# Fitting a nanobody to a heavy-metal-associated domain from Lacibacter

This site poses a mixed chemical problem: an exposed tyrosine and other nonpolar groups lie among acidic and basic side chains, so a binder must cover the former while accommodating the latter. The target is a heavy-metal-associated domain-containing protein from Lacibacter, and the binder is a nanobody. Every structure and binding change here is a computed prediction, not an observation.

Target sequence: MIELFKTNVDDVSAKEYLIRLLEQFFPDCRITIDMHDCDKVLRLEGLNVQPETVKQLVREKGFHCNELH

Starting nanobody: QVQLQESGGGLVQAGDSLRLSCAASGRTSSIKVMGWFRQAPGKEREFVAGIGLRNGRIHYADFVKGRFTISRDNVKNTVYLQMNSLKPEDTAVYYCAADSIDFLGTRERFWDYWGQGTQVTVSS

Backbone model:
Amino acid sequence: MIELFKTNVDDVSAKEYLIRLLEQFFPDCRITIDMHDCDKVLRLEGLNVQPETVKQLVREKGFHCNELH
Amino acid sequence: QVQLQESGGGLVQAGDSLRLSCAASGRTSSIKVMGWFRQAPGKEREFVAGIGLRNGRIHYADFVKGRFTISRDNVKNTVYLQMNSLKPEDTAVYYCAADSIDFLGTRERFWDYWGQGTQVTVSS
């Protein structure tokens, strides 16, 4: 499955930190943030993605995170 | 469940040196990085230096310009900040920080664990 989120990730260092954080919780997922997209789309591809956990982790670091449908 | 305790702050003259220490206790096996931030009155907390506990990688803020040196003692779970050639503008509360992600981020939000801070005052 693929889960997509709109974020306000604002630079490459924030992207790199968040990907490493999410990899710790979702080690079997492929995780990317598209910095060229106006929505800074966070993408997780894997079997056991938990959208509420993703939103909590990203929001706790001070970034917006809402599911895209 | 990581506790950080700073020590070594004080009042010094411009040009003097100080050495700050930060001891980590609790679930110290979970932390990957430690570092230092500082906050002057009326300013935001700013990154000073950070070190990777396993790989020894170091990052300094630009204003350090070789005056400060971060080091570690992994046996004691302690990091140090050697501050040389201190200036009045270095006056601040210095905070130790730690995080479970192996990333030396310069933003406060990237660090989960914080000490109480130690005051450094540099008079002219």

Numbering is sequential along each chain. Initially, the nanobody's CDR3 loop lies across a target helix bearing S13, A14, E16, Y17, R20, L21 and Q24. Nearby are the target's D10, D11 and F63 in loops, and its helical K61. Substitutions are all in the binder, in CDR3 unless noted, and each mutant is compared with the parent, the best design so far.

## I101→V and R109→K

This mutant ranks far higher and becomes the parent. Valine stays against target Y17, R20 and L21 but no longer reaches Q24, while binder D99 gains contact with the Y17 it already hydrogen-bonds. Lysine preserves arginine's contacts with the target's K61 backbone and F63. The smaller valine may seat the loop better, though either substitution could be responsible.

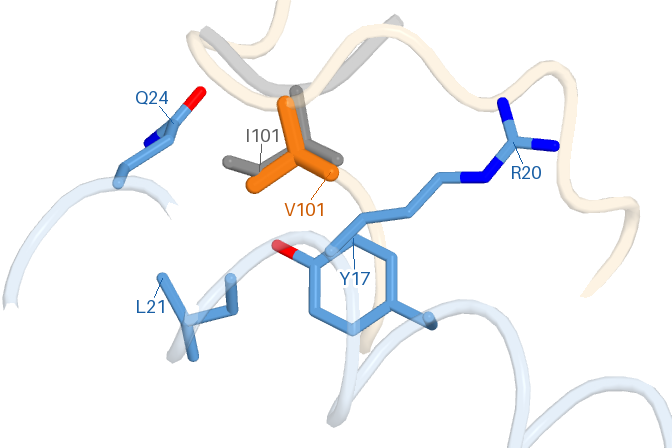
I101→V beside target Y17, R20, L21 and Q24, with the old side chain gray, the new orange and target residues blue. Each close-up shows one of several predicted models, with close polar atoms joined by dashes; some don't hold up in repeat predictions, and the text doesn't count them.

## D102→A and R107→K

The pair underperforms badly in silico. Alanine keeps the hydrogen bond to target R20, which uses the binder's backbone. Arginine forms salt bridges with target D10 and D11, but lysine holds only D11, and binder K109 loses its contacts. Arginine's broad guanidinium probably spans neighboring carboxylates better.

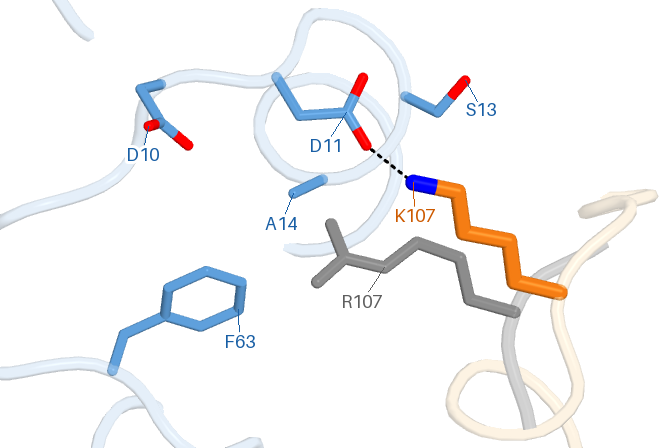
R107→K with target D10, D11, S13, A14 and F63.

## V101→I and F103→Y

The mutant ranks far lower. Tyrosine retains phenylalanine's contacts with target S13, E16, Y17 and R20 and adds a hydrogen bond to E16. Isoleucine reaches Q24 again, while binder D99 loses its close fit against Y17. A new hydrogen bond does not guarantee a better ranking.

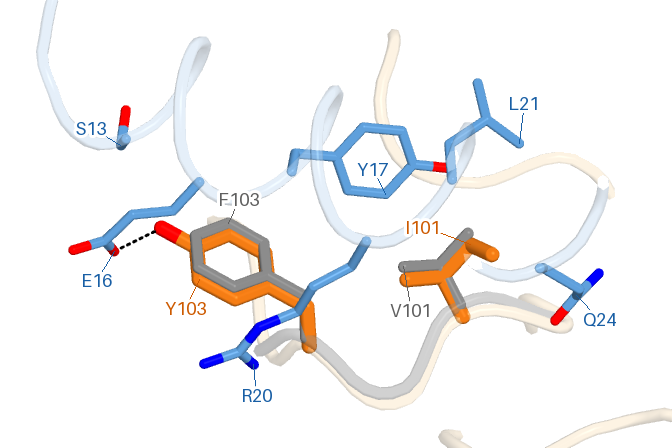
F103→Y and V101→I with target S13, E16, Y17, R20, L21 and Q24.

## D102→Y and F110→Y

These tyrosines rank well below the parent. Y102 keeps the backbone bond to target R20. Y110 hydrogen-bonds to the target's A14 backbone but gives up S13, and binder D99 again fits less closely against Y17. Burying a hydroxyl or removing an acid near R20 could each be costly.

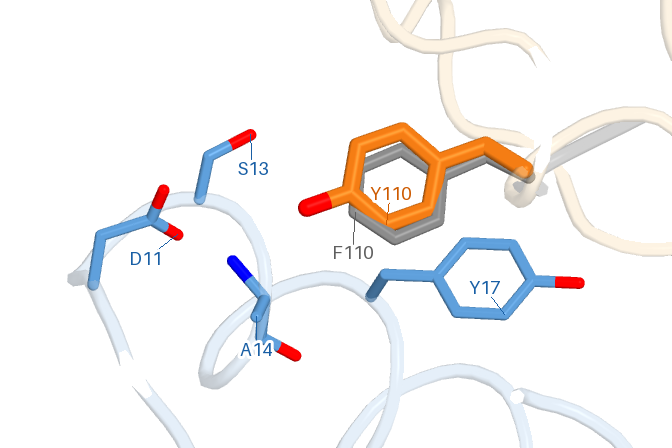
F110→Y with target D11, S13, A14 and Y17.

## S100→Q and V101→Y

This mutant falls far in the ranking, and its binding mode is uncertain. In the parent, serine grazes target Q24 and valine nestles against Y17, R20 and L21. A tyrosine may be too bulky there.

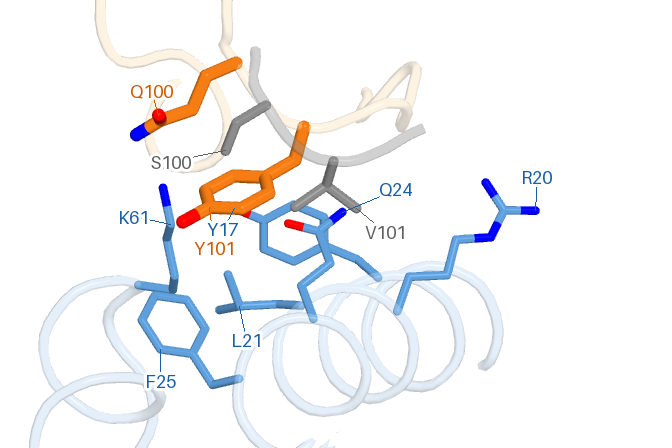
V101→Y and S100→Q with target Y17, R20, L21, Q24, F25 and K61.

## F103→L and R107→K

Together these underperform by a wide margin, with no reliable placement on the target. They alter both the ring lying along the target helix and the arginine bridging D10 and D11, so the cause cannot be assigned.

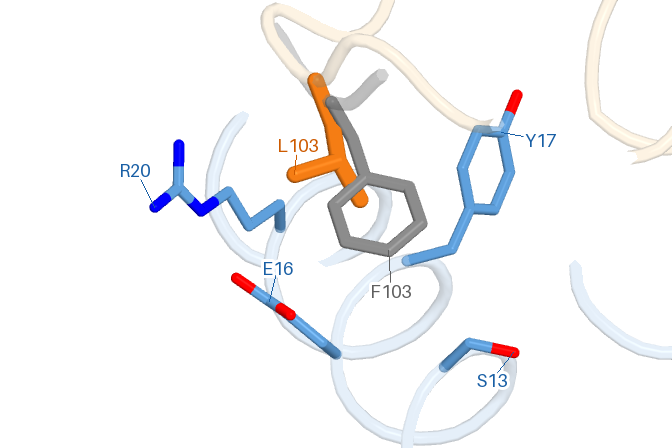
F103→L with target S13, E16, Y17 and R20.

## F103→S and F110→L

The mutant ranks lower. Serine keeps target Y17 and R20 but loses S13 and E16. Leucine gains a backbone hydrogen bond to Y17 while leaving S13 and A14, and binder K109 loses its bond to K61. Shrinking both rings probably leaves too much helix uncovered.

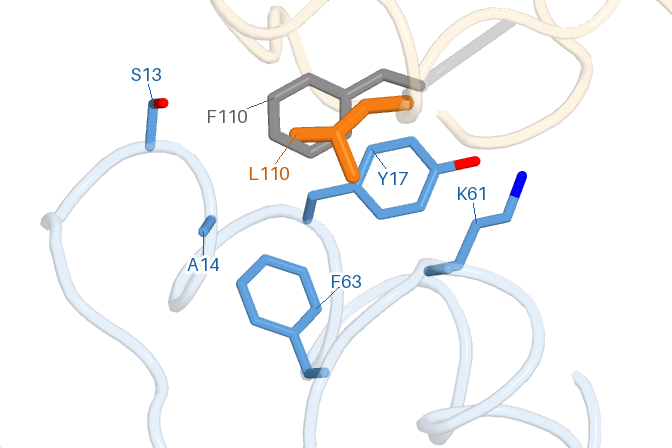
F110→L with target S13, A14, Y17, K61 and F63.

## S100→T and G105→M

This pair outperforms the parent in silico and replaces it. Threonine, like serine, only brushes target Q24. Glycine makes no lasting contact, whereas methionine lies against S13 and Y17. Binder F110 trades S13 and A14 for K61 and forms backbone hydrogen bonds to Y17 and K61, while binder K109 loosens from F63. Added nonpolar cover on Y17 is a plausible, unisolated explanation.

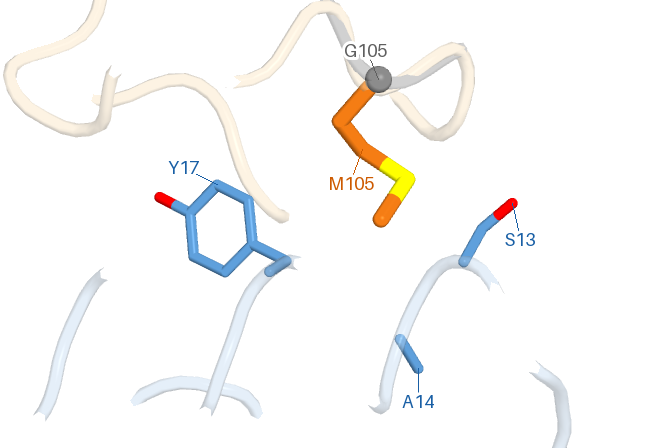
G105→M with target S13, A14 and Y17.

## M105→S and R107→D

The ranking drops steeply. Serine leaves target Y17 and only skims S13. Aspartate abandons the salt bridges to D10 and D11, whose negative charge presumably repels it.

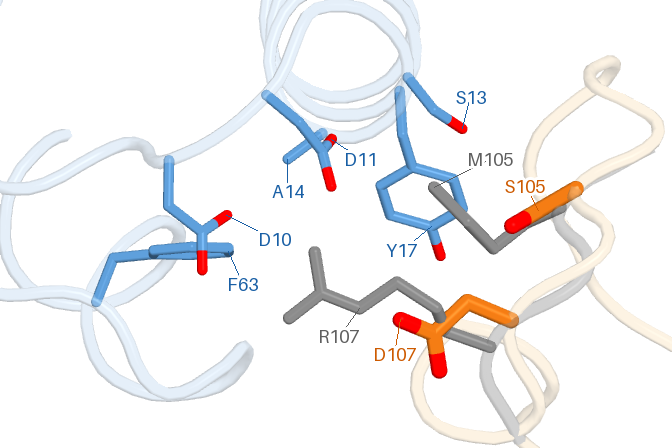
M105→S and R107→D with target D10, D11, S13, A14, Y17 and F63.

## F103→H and F110→E

This mutant ranks much lower and cannot be placed with confidence. Both phenylalanines flank target Y17 in the parent, with F110 also touching K61 and F63. Polar replacements are probably costly to bury there.

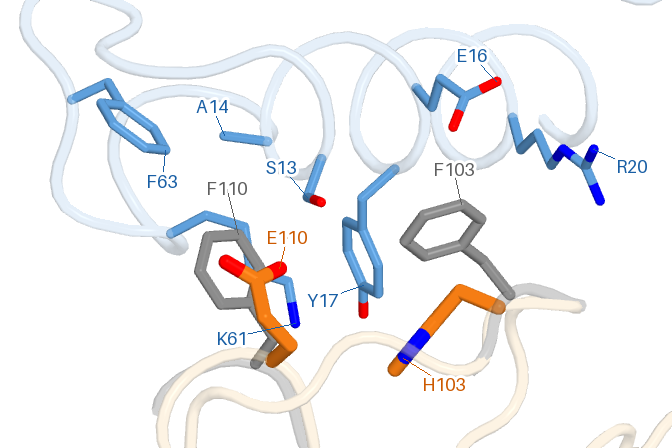
F110→E and F103→H laid onto the parent's pose, with target S13, A14, E16, Y17, R20, K61 and F63.

## M105→S and K109→Q

These substitutions underperform in silico. Serine forfeits methionine's contacts with target S13 and Y17, and binder F110 loses its backbone bond to K61. Glutamine, like the lysine it replaces, only grazes the target around K61, so losing methionine seems the likelier cause.

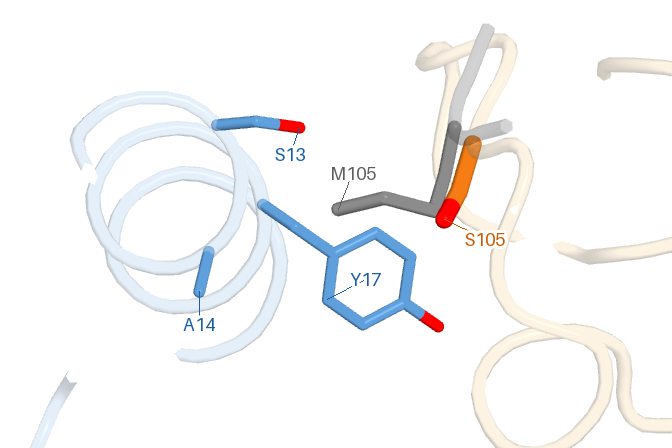
M105→S with target S13, A14 and Y17.

## F103→W and D112→Y

The mutant ranks far below the parent, with an unresolved binding mode. Tyrosine cannot form aspartate's salt bridge to target K61, and tryptophan may crowd the helix. Either could explain the decline.

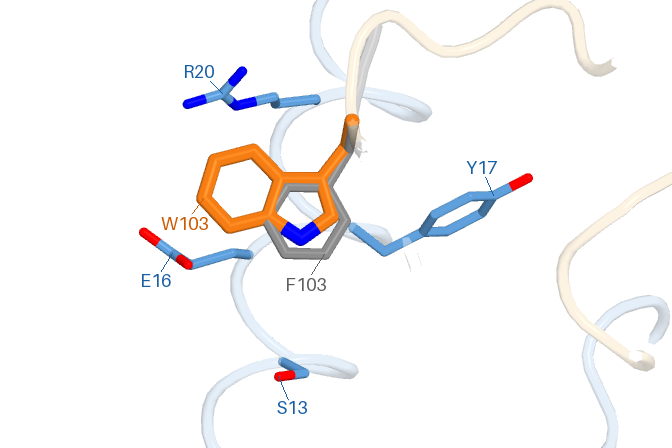
F103→W laid onto the parent's pose, with target S13, E16, Y17 and R20.

## V101→L and R107→K

This combination ranks lower. Leucine extends valine's reach to target Q24, but binder D102 loses its bond to R20 and binder F103 leaves S13. Lysine holds neither D10 nor D11. Every mutant with this lysine has underperformed, though always alongside another substitution.

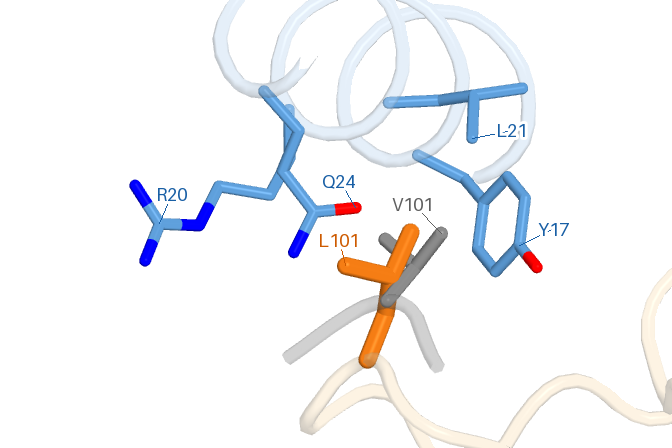
V101→L with target Y17, R20, L21 and Q24.

## F103→Y and F110→W

The larger aromatics underperform the parent. Tyrosine again hydrogen-bonds to target E16, but leaves Y17. Tryptophan adds A14 and loses the backbone bond to K61. Binder R107's salt bridges also vanish, suggesting that extra bulk displaces the loop.

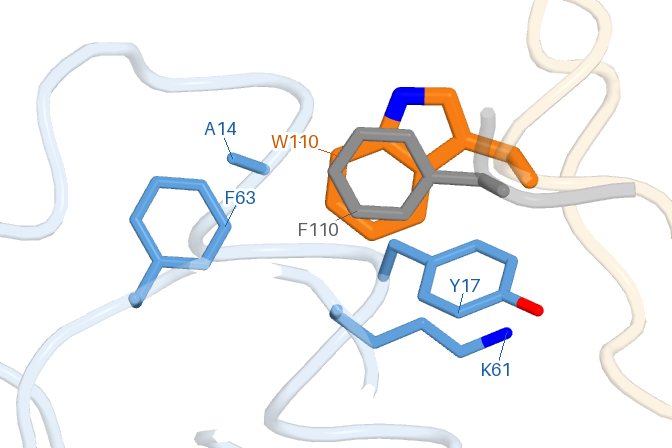
F110→W with target A14, Y17, K61 and F63.

## R57→G and M105→L

This mutant ranks much lower. Glycine removes a positive charge in CDR2 near target R20, which should relieve repulsion, and leucine keeps methionine's contacts with S13 and Y17. Binder F110 loses its bond to K61, but the contacts do not account for so large a drop.

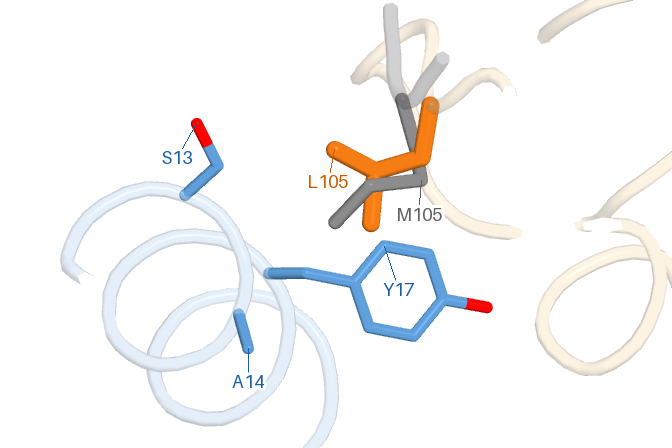
M105→L with target S13, A14 and Y17.

## D99→E and D102→K

The pair underperforms heavily and yields no trustworthy complex. The longer glutamate may disrupt D99's hydrogen bond to target Y17, while lysine puts positive charge where the binder's backbone meets R20.

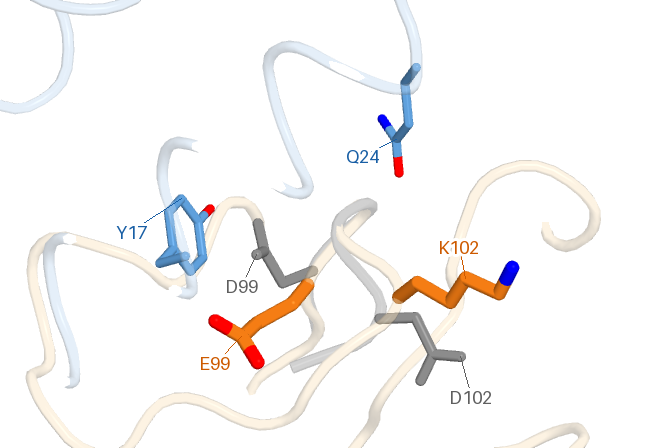
D102→K and D99→E laid onto the parent's pose, with target Y17 and Q24.

## F103→L and K109→Q

This mutant ranks higher and is carried forward. Leucine keeps target E16, Y17 and R20 while releasing S13, and glutamine stays at the edge of K61. Binder T100 gains a backbone hydrogen bond to Q24, F110 regains A14 but loses its K61 bond, and R57 no longer crowds R20. Each substitution appeared earlier in a lower-ranking mutant, so its value may depend on context, here intact R107 and M105.

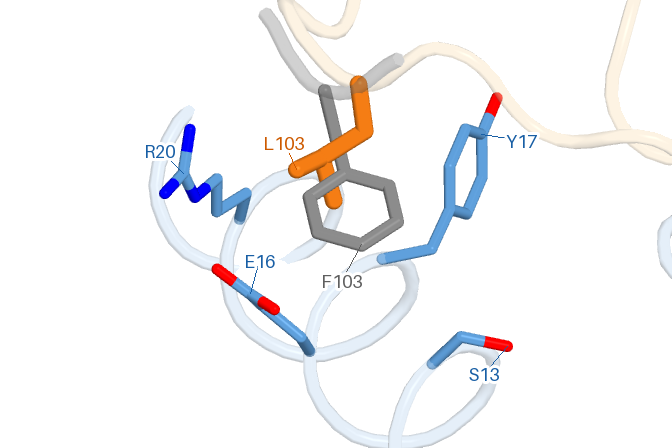
F103→L with target S13, E16, Y17 and R20.

## The resulting design

The last mutant is the best overall, ranking far above the start with a confidently predicted interface. It carries S100→T, I101→V, F103→L, G105→M and R109→Q.

Final nanobody: QVQLQESGGGLVQAGDSLRLSCAASGRTSSIKVMGWFRQAPGKEREFVAGIGLRNGRIHYADFVKGRFTISRDNVKNTVYLQMNSLKPEDTAVYYCAADTVDLLMTREQFWDYWGQGTQVTVSS

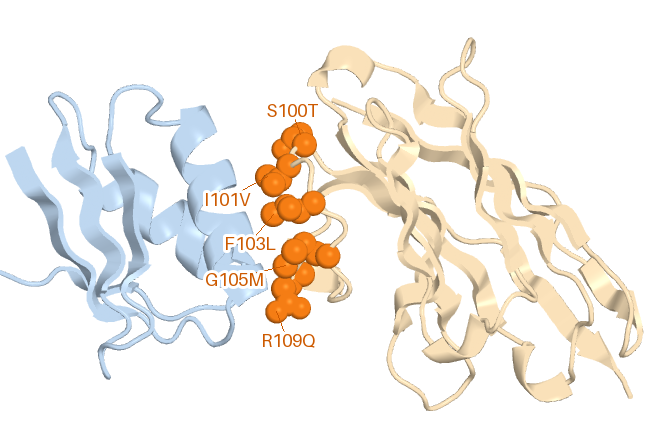
The final complex, with the target pale blue, the binder pale orange and side chains that differ from the start as orange spheres.

## What this target wants

The predictions favor surrounding target Y17 with nonpolar binder side chains: compact valine at 101, leucine or phenylalanine at 103, methionine at 105 and phenylalanine at 110. D99 supplies a hydrogen bond to the same tyrosine. At the edges, they favor complementary charges, with R107 facing target D10 and D11, and D112 facing K61. The binder's backbone at 100 and 102 bonds to target Q24 and R20, while position 109 can do without a charge.

The predictions disfavor bulkier residues at 101, polar or larger ones at 103 and 110, serine at 105, and replacing R107 or the aspartates at 99, 102 and 112. Because substitutions come in pairs throughout, these preferences are inferences from combinations.